Mutational analysis of a minibinder against an ankyrin repeat protein

The target is an ankyrin repeat domain-containing protein from Alphaproteobacteria.

Target sequence: MPSEPIQPNERERQRLHAAFLEAVNIGDIAAVRQALGNGAIDINYAEPGTGLTALHIAAGRNAVAVLRLLIGTGSCDLRVKDAQGRTAAAIAVTVARNPVVGRYLADLQHGTGIAAAPQRRRPGEQTDLG

Starting minibinder sequence: SAEEDFIKKLEEYKEKHGLSDEFYDSQISKFREYKEISKNFTIEQLEKELKMFQNNLKQLKELGVNPKVLYIAIKYQIKMVKELIEEKKQ

Here is the predicted structure of the unmutated complex.
Amino acid sequence: MPSEPIQPNERERQRLHAAFLEAVNIGDIAAVRQALGNGAIDINYAEPGTGLTALHIAAGRNAVAVLRLLIGTGSCDLRVKDAQGRTAAAIAVTVARNPVVGRYLADLQHGTGIAAAPQRRRPGEQTDLG
Amino acid sequence: SAEEDFIKKLEEYKEKHGLSDEFYDSQISKFREYKEISKNFTIEQLEKELKMFQNNLKQLKELGVNPKVLYIAIKYQIKMVKELIEEKKQ
């Protein structure tokens, strides 16, 4: 891994994404919406060191409104694992103790959920989200 | 009891929709394990658990998550925690 200095543009990009992730962390919906409208945000940006994306942070904070905003973009990669190997779905279950959010994210990740309006799931479908 | 009601409802669902025996047994085991752990909780801890489960149930509707087994599990965990709170107040 090279130890080259961070370029000025990369420092600005990191600052922009750090601000975006902090808005997610504190649940500032207006700030999150504004950042996503900017076009310069990579919604799947992972925090250096922790590997946490916006989706991980929203899941761990049990921030359902932010979660729906992020998911609603259609651009979240639900398969991203943080530095501990956890998806956002896993964080929802283990950190936030919210199996409903965990099931929601897992269903979206695997393409088995009908997440828009309340809809009947196929009979016999089983998930072990705990 | 909440456990008896949970088992009855889960069994009805299994018969109607064909849950595997392994999944059915795991749900019963998880409910019983939580019941044993929660018997040692204070009333304050149980009230925090109750609020959490009630919020989870509310979010089930908000997010359009509809696996009936999850609904049944949360519903009867709420009932069980309420029973434990009442027992400890006596």

All structures and binding effects described here are computed, and would need to be confirmed by experiment.

Round 1. The predicted consequence of I74T for complex formation is a loss relative to the starting design, which remains the baseline. Binder Ile74, in helix 4, only grazes target Val100. Threonine is smaller and more polar, so it may weaken this nonpolar edge or the binder's own packing, but so light a contact does not settle the cause.

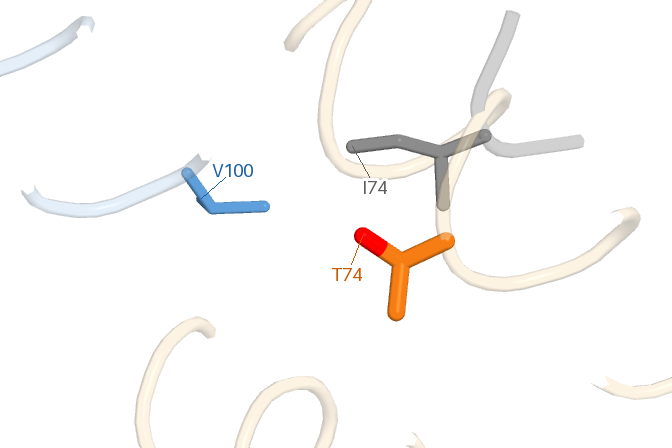
I74T beside target Val100, with the old side chain in gray, the new one in orange and the target in blue. Here and below, any dashes link polar atoms that lie close in one sampled model; the text counts only contacts that most of the models share.

Round 2. The complex bearing Y34D+L63F is predicted to be far looser than the baseline complex, and the pair is dropped. Binder Tyr34, in helix 2, brushes target Arg97, while binder Leu63, in helix 3, rests against target Arg68, Val101 and Tyr104. One mutation exchanges a ring for a short acid and the other enlarges a hydrophobic contact. The variant has no reliable modelled placement, and this round alone cannot apportion the loss.

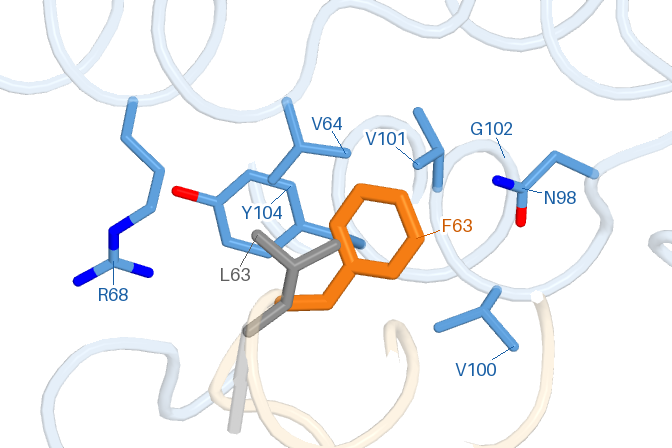
L63F superimposed on the earlier pose, among target residues including Val64, Arg68, Val101 and Tyr104.

Round 3. Against the target, the L70V variant is computed to perform worse than the baseline. Binder Leu70, in helix 4, covers target Pro99 and Val100. Valine is still hydrophobic, but it is shorter and less suited to a helix, so it probably reaches this surface less well. Leucine is retained.

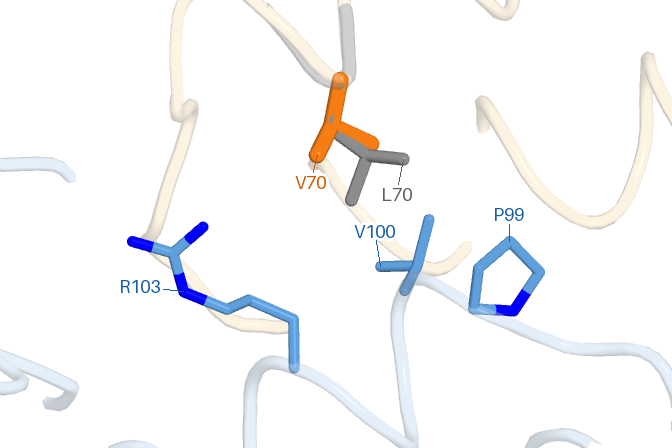
L70V overlaid on the earlier pose, with target Pro99, Val100 and Arg103.

Round 4. In the model, E62N+N66K appears to leave the binder far worse at binding, so the baseline stands. Binder Glu62, in helix 3, has a backbone hydrogen bond with target Arg68, whereas the binder's loop residue Asn66 has no lasting contact. Removing an acid and adding a base may be unfavorable opposite a site rich in arginine, although neither mutation is tested alone.

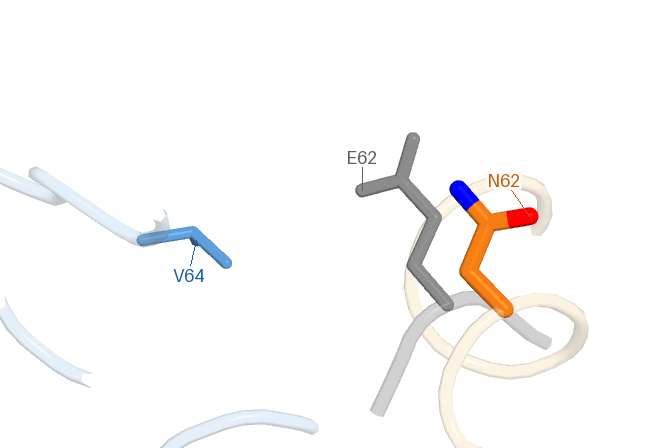
E62N placed on the earlier pose, with target Val64.

Round 5. The E49K mutant is expected to bind far less avidly than the baseline and is discarded. Binder Glu49, in helix 3, forms a salt bridge with target Arg97. Lysine cannot supply the negative half of that pair, and the likely explanation is that attraction gives way to repulsion.

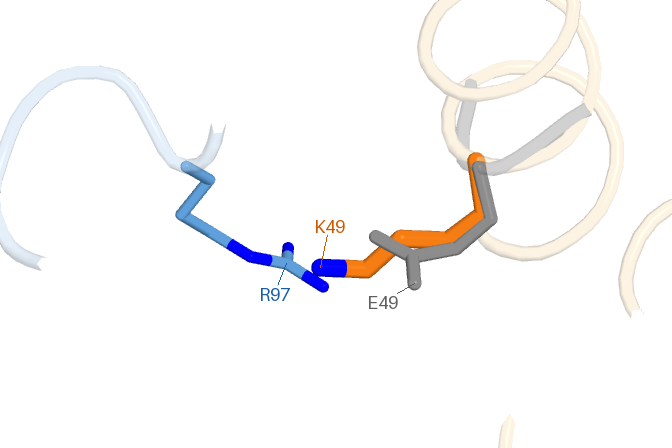
E49K superimposed on the earlier pose, beside target Arg97.

Round 6. For K61L+E62K, the computed effect on complex formation is a large loss, and neither mutation is kept. In binder helix 3, Lys61 makes no persistent contact, while Glu62 adjoins target Arg68. The pair again makes the binder more positive, and a lysine near that arginine is a plausible liability. A contribution from the new leucine cannot be excluded.

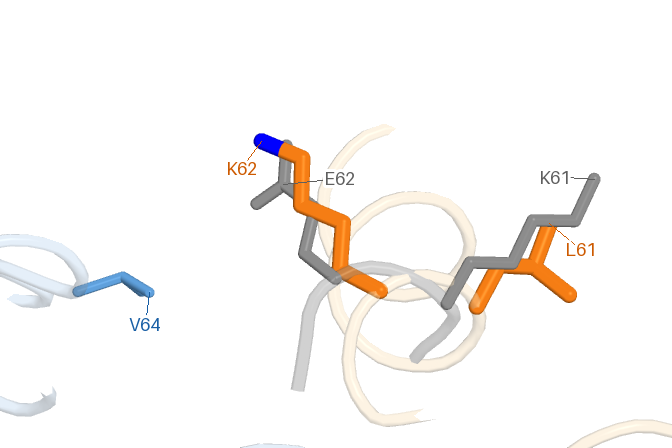
K61L+E62K overlaid on the earlier pose, with target Val64.

Round 7. With G18N+V65Y, the modelled complex is likely looser than that of the baseline, which is unchanged. Both positions lie in binder loops: Gly18 has no stable contact, whereas Val65 nestles against target Val100, Arg103 and Tyr104. Tyrosine may be too bulky for that space, though replacing a flexible glycine could also disturb the other loop.

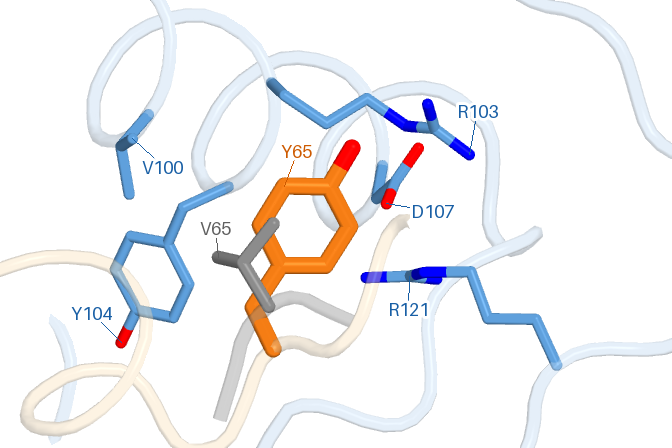
V65Y placed on the earlier pose, with target Val100, Arg103, Tyr104, Asp107 and Arg121.

Round 8. The N56F variant is predicted to perform far worse than the baseline and is set aside. Binder Asn56, in helix 3, lightly touches the target stretch from Arg97 to Val100. A rigid phenyl ring may crowd this stretch, and it offers no hydrogen bonds to the polar groups there. No dependable bound structure emerges to confirm this reading.

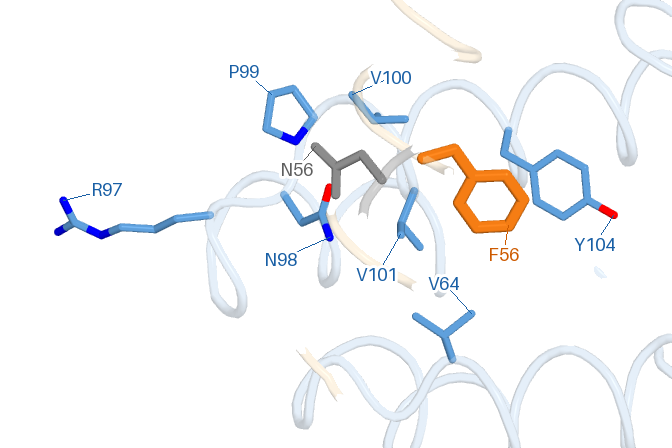
N56F among target residues including Arg97, Asn98, Pro99 and Val100.

Round 9. As modelled, L63F alone leaves the binder about as good at binding as before, and the baseline keeps leucine. The pose shifts, with binder Phe63 preserving the contacts to target Arg68, Val101 and Tyr104 and adding Val64 and Val100. The patch thus accepts a larger hydrophobic group without evident benefit. This implicates Y34D in the loss of round 2, either alone or in combination with Phe63.

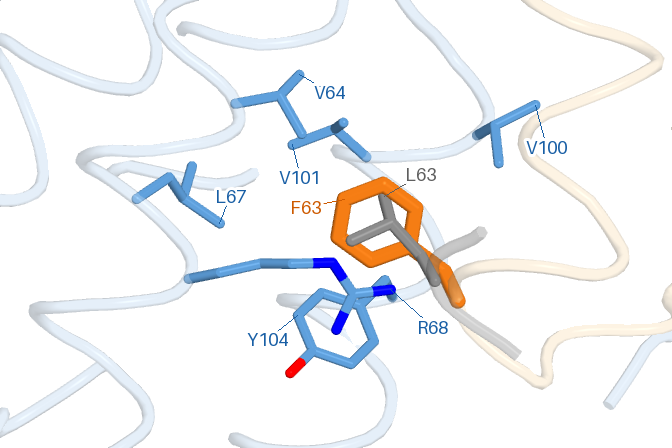
L63F with target Val64, Leu67, Arg68, Val100, Val101 and Tyr104.

Round 10. By prediction, the L63Q mutant should bind far less avidly than the baseline, and it is not adopted. Glutamine puts a polar amide where binder Leu63 meets target Arg68, Val101 and Tyr104. Since phenylalanine is tolerated, the position seems to require hydrophobic character more than an exact shape, probably because burying an amide without partners is costly.

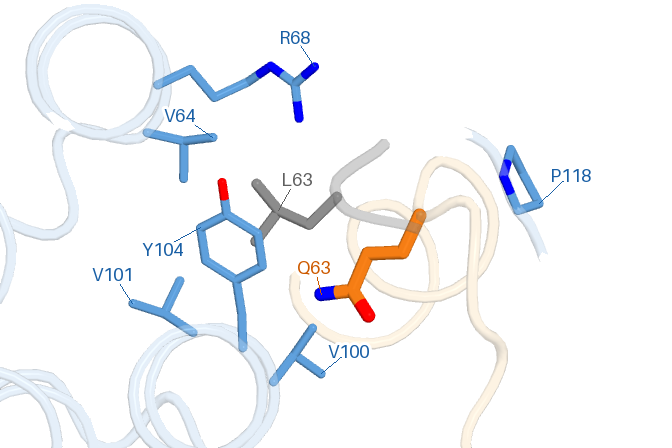
L63Q superimposed on the earlier pose, with target residues including Val64, Arg68, Val101 and Tyr104.

Round 11. N56K brings a predicted loss in complex formation, leaving the baseline in place. Lysine replaces the small neutral amide of binder Asn56 with a long, positive side chain near target Arg97. Repulsion may explain the result, and the flexibility of lysine may be why it costs less than phenylalanine.

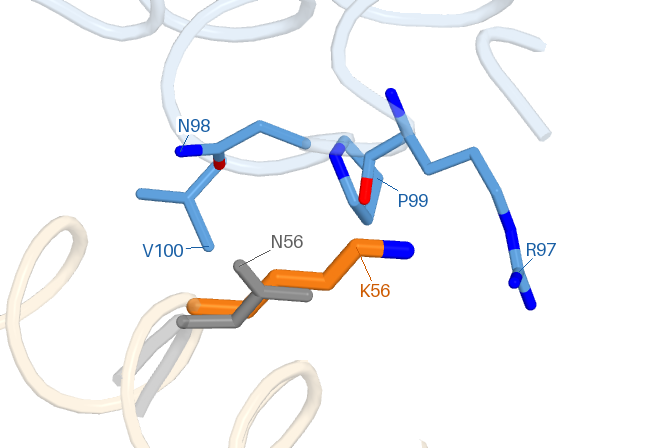
N56K overlaid on the earlier pose, with target Arg97, Asn98, Pro99 and Val100.

Round 12. The binder bearing E49D+P67L is expected to form a looser complex than the baseline, and both mutations are dropped. Aspartate keeps the charge of binder Glu49 but may be too short to reach target Arg97. Leucine removes the rigidity of binder Pro67, a loop residue lying against target Arg103. Either change could be responsible.

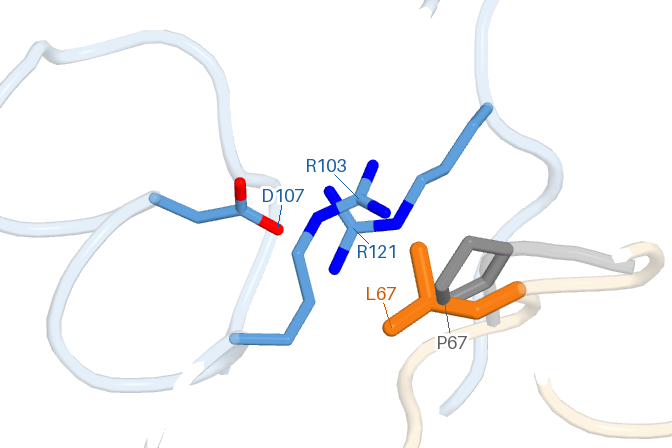
P67L placed on the earlier pose, with target Arg103, Asp107 and Arg121.

Round 13. Against the target, the N56Q variant is computed to perform better, and it becomes the new baseline. Where binder Asn56 makes only glancing contact, Gln56 hydrogen-bonds to the backbone of target Arg97 and lies against Asn98 and Val100 in a shifted pose. The extra methylene seems to bring the amide within reach, without the bulk of phenylalanine or the charge of lysine.

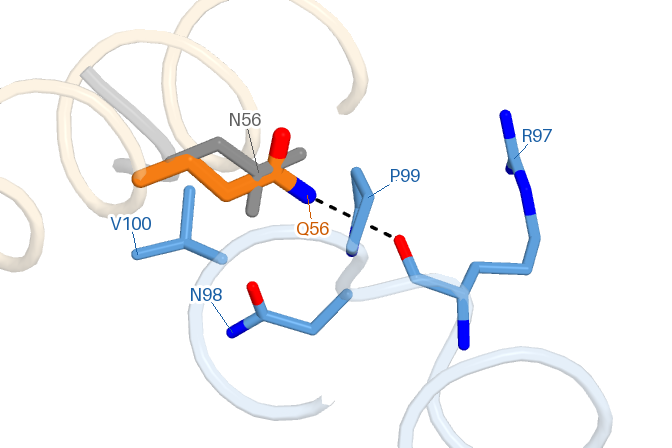
N56Q with target Arg97, Asn98, Pro99 and Val100.

Round 14. In the model, K68P+I74T appears to make binding far worse than in the N56Q baseline, which is retained. In binder helix 4, Lys68 has no sustained contact and Ile74 only skims target Val100. I74T is already unfavorable alone in round 1, and proline may add a backbone constraint near the start of the helix. The contacts themselves do not explain a loss this large.

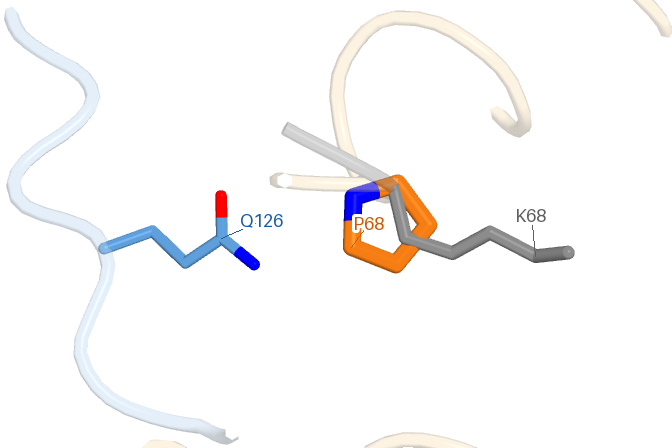
K68P superimposed on the earlier pose, with target Gln126.

Round 15. The Q59D+P67D mutant is predicted to bind far more avidly, and both mutations join N56Q in the baseline. In helix 3, binder Asp59 keeps the hydrogen bond that Gln59 makes to target Asn98, but leans on target Val100 instead of Val64. In the loop, binder Asp67 stays against target Arg103 and adds a salt bridge to it. As the pose shifts, binder Glu62 trades its backbone hydrogen bond with target Arg68 for a salt bridge, and binder Gln56 moves its packing from target Asn98 to Pro99. Added negative charge plausibly suits these arginines, but neither mutation can be credited separately.

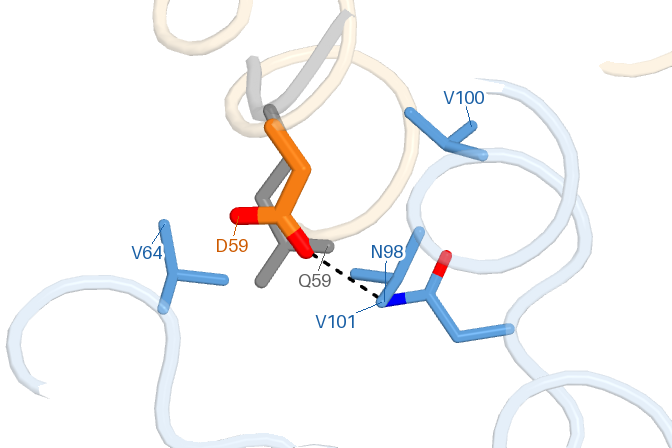
Q59D with the previous binder overlaid on the new pose, beside target Val64, Asn98, Val100 and Val101.

Round 16. The computed consequence of L60D+K68Q is a large loss in complex formation, and the pair is rejected. In the baseline, binder Leu60 in helix 3 sits on target Val100, and binder Lys68 now rests against target Leu129. Aspartate at position 60 would press a charge onto a nonpolar surface, which suggests that acids help only where they find polar partners. K68Q may also contribute.

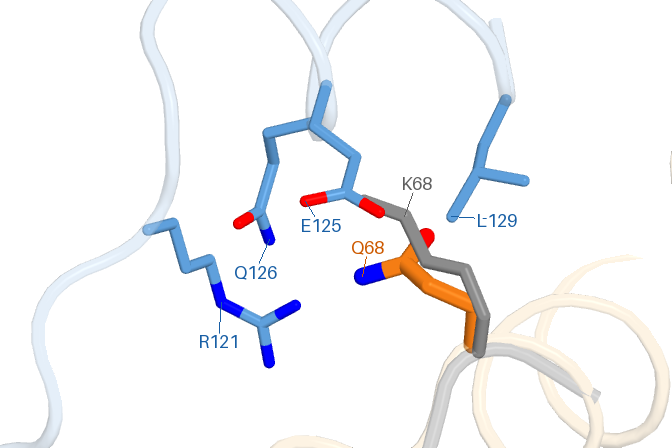
K68Q placed on the earlier pose, with target Arg121, Glu125, Gln126 and Leu129.

The best design overall carries N56Q+Q59D+P67D. It is predicted to bind far better than the starting design, and its interface is modelled with confidence.

Final sequence: SAEEDFIKKLEEYKEKHGLSDEFYDSQISKFREYKEISKNFTIEQLEKELKMFQNQLKDLKELGVNDKVLYIAIKYQIKMVKELIEEKKQ

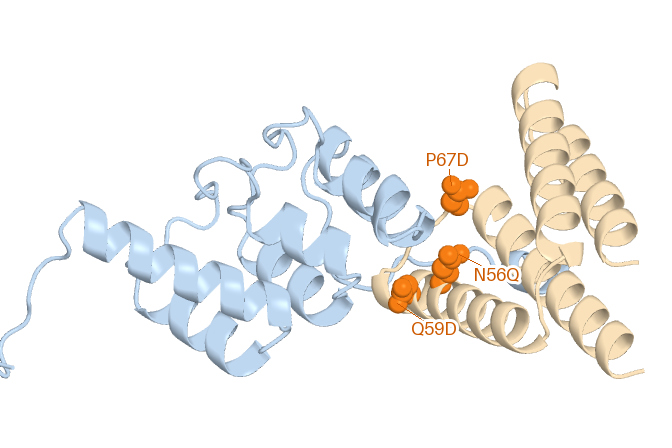
The final complex, with the target in pale blue, the binder in pale orange and the side chains of N56Q+Q59D+P67D as orange spheres.

The predictions favor a binder that uses helix 3, the following loop and helix 4 to cover a hydrophobic patch and pair acids with the arginines around it. Binder Leu60, Leu63, Val65 and Leu70 together cover target Val64, Pro99, Val100, Val101 and Tyr104, and are best kept nonpolar, with leucine or phenylalanine serving at position 63. Binder Glu49, Glu62 and Asp67 form salt bridges with target Arg97, Arg68 and Arg103, respectively. Binder position 56 favors a neutral amide long enough to reach the backbone of target Arg97, and position 59 supplies a hydrogen bond to target Asn98. Further packing comes from binder Met52 on target Arg97, and from binder Lys68 and Tyr71 on target Leu129.

On the evidence of single mutations, the predictions disfavor lysine at binder position 49, lysine or phenylalanine at 56, glutamine at 63, valine at 70 and threonine at 74. Paired mutations suggest, less securely, avoiding loss of the acid at 62, a bulky ring at 65, proline at 68, and aspartate at 34 or 60.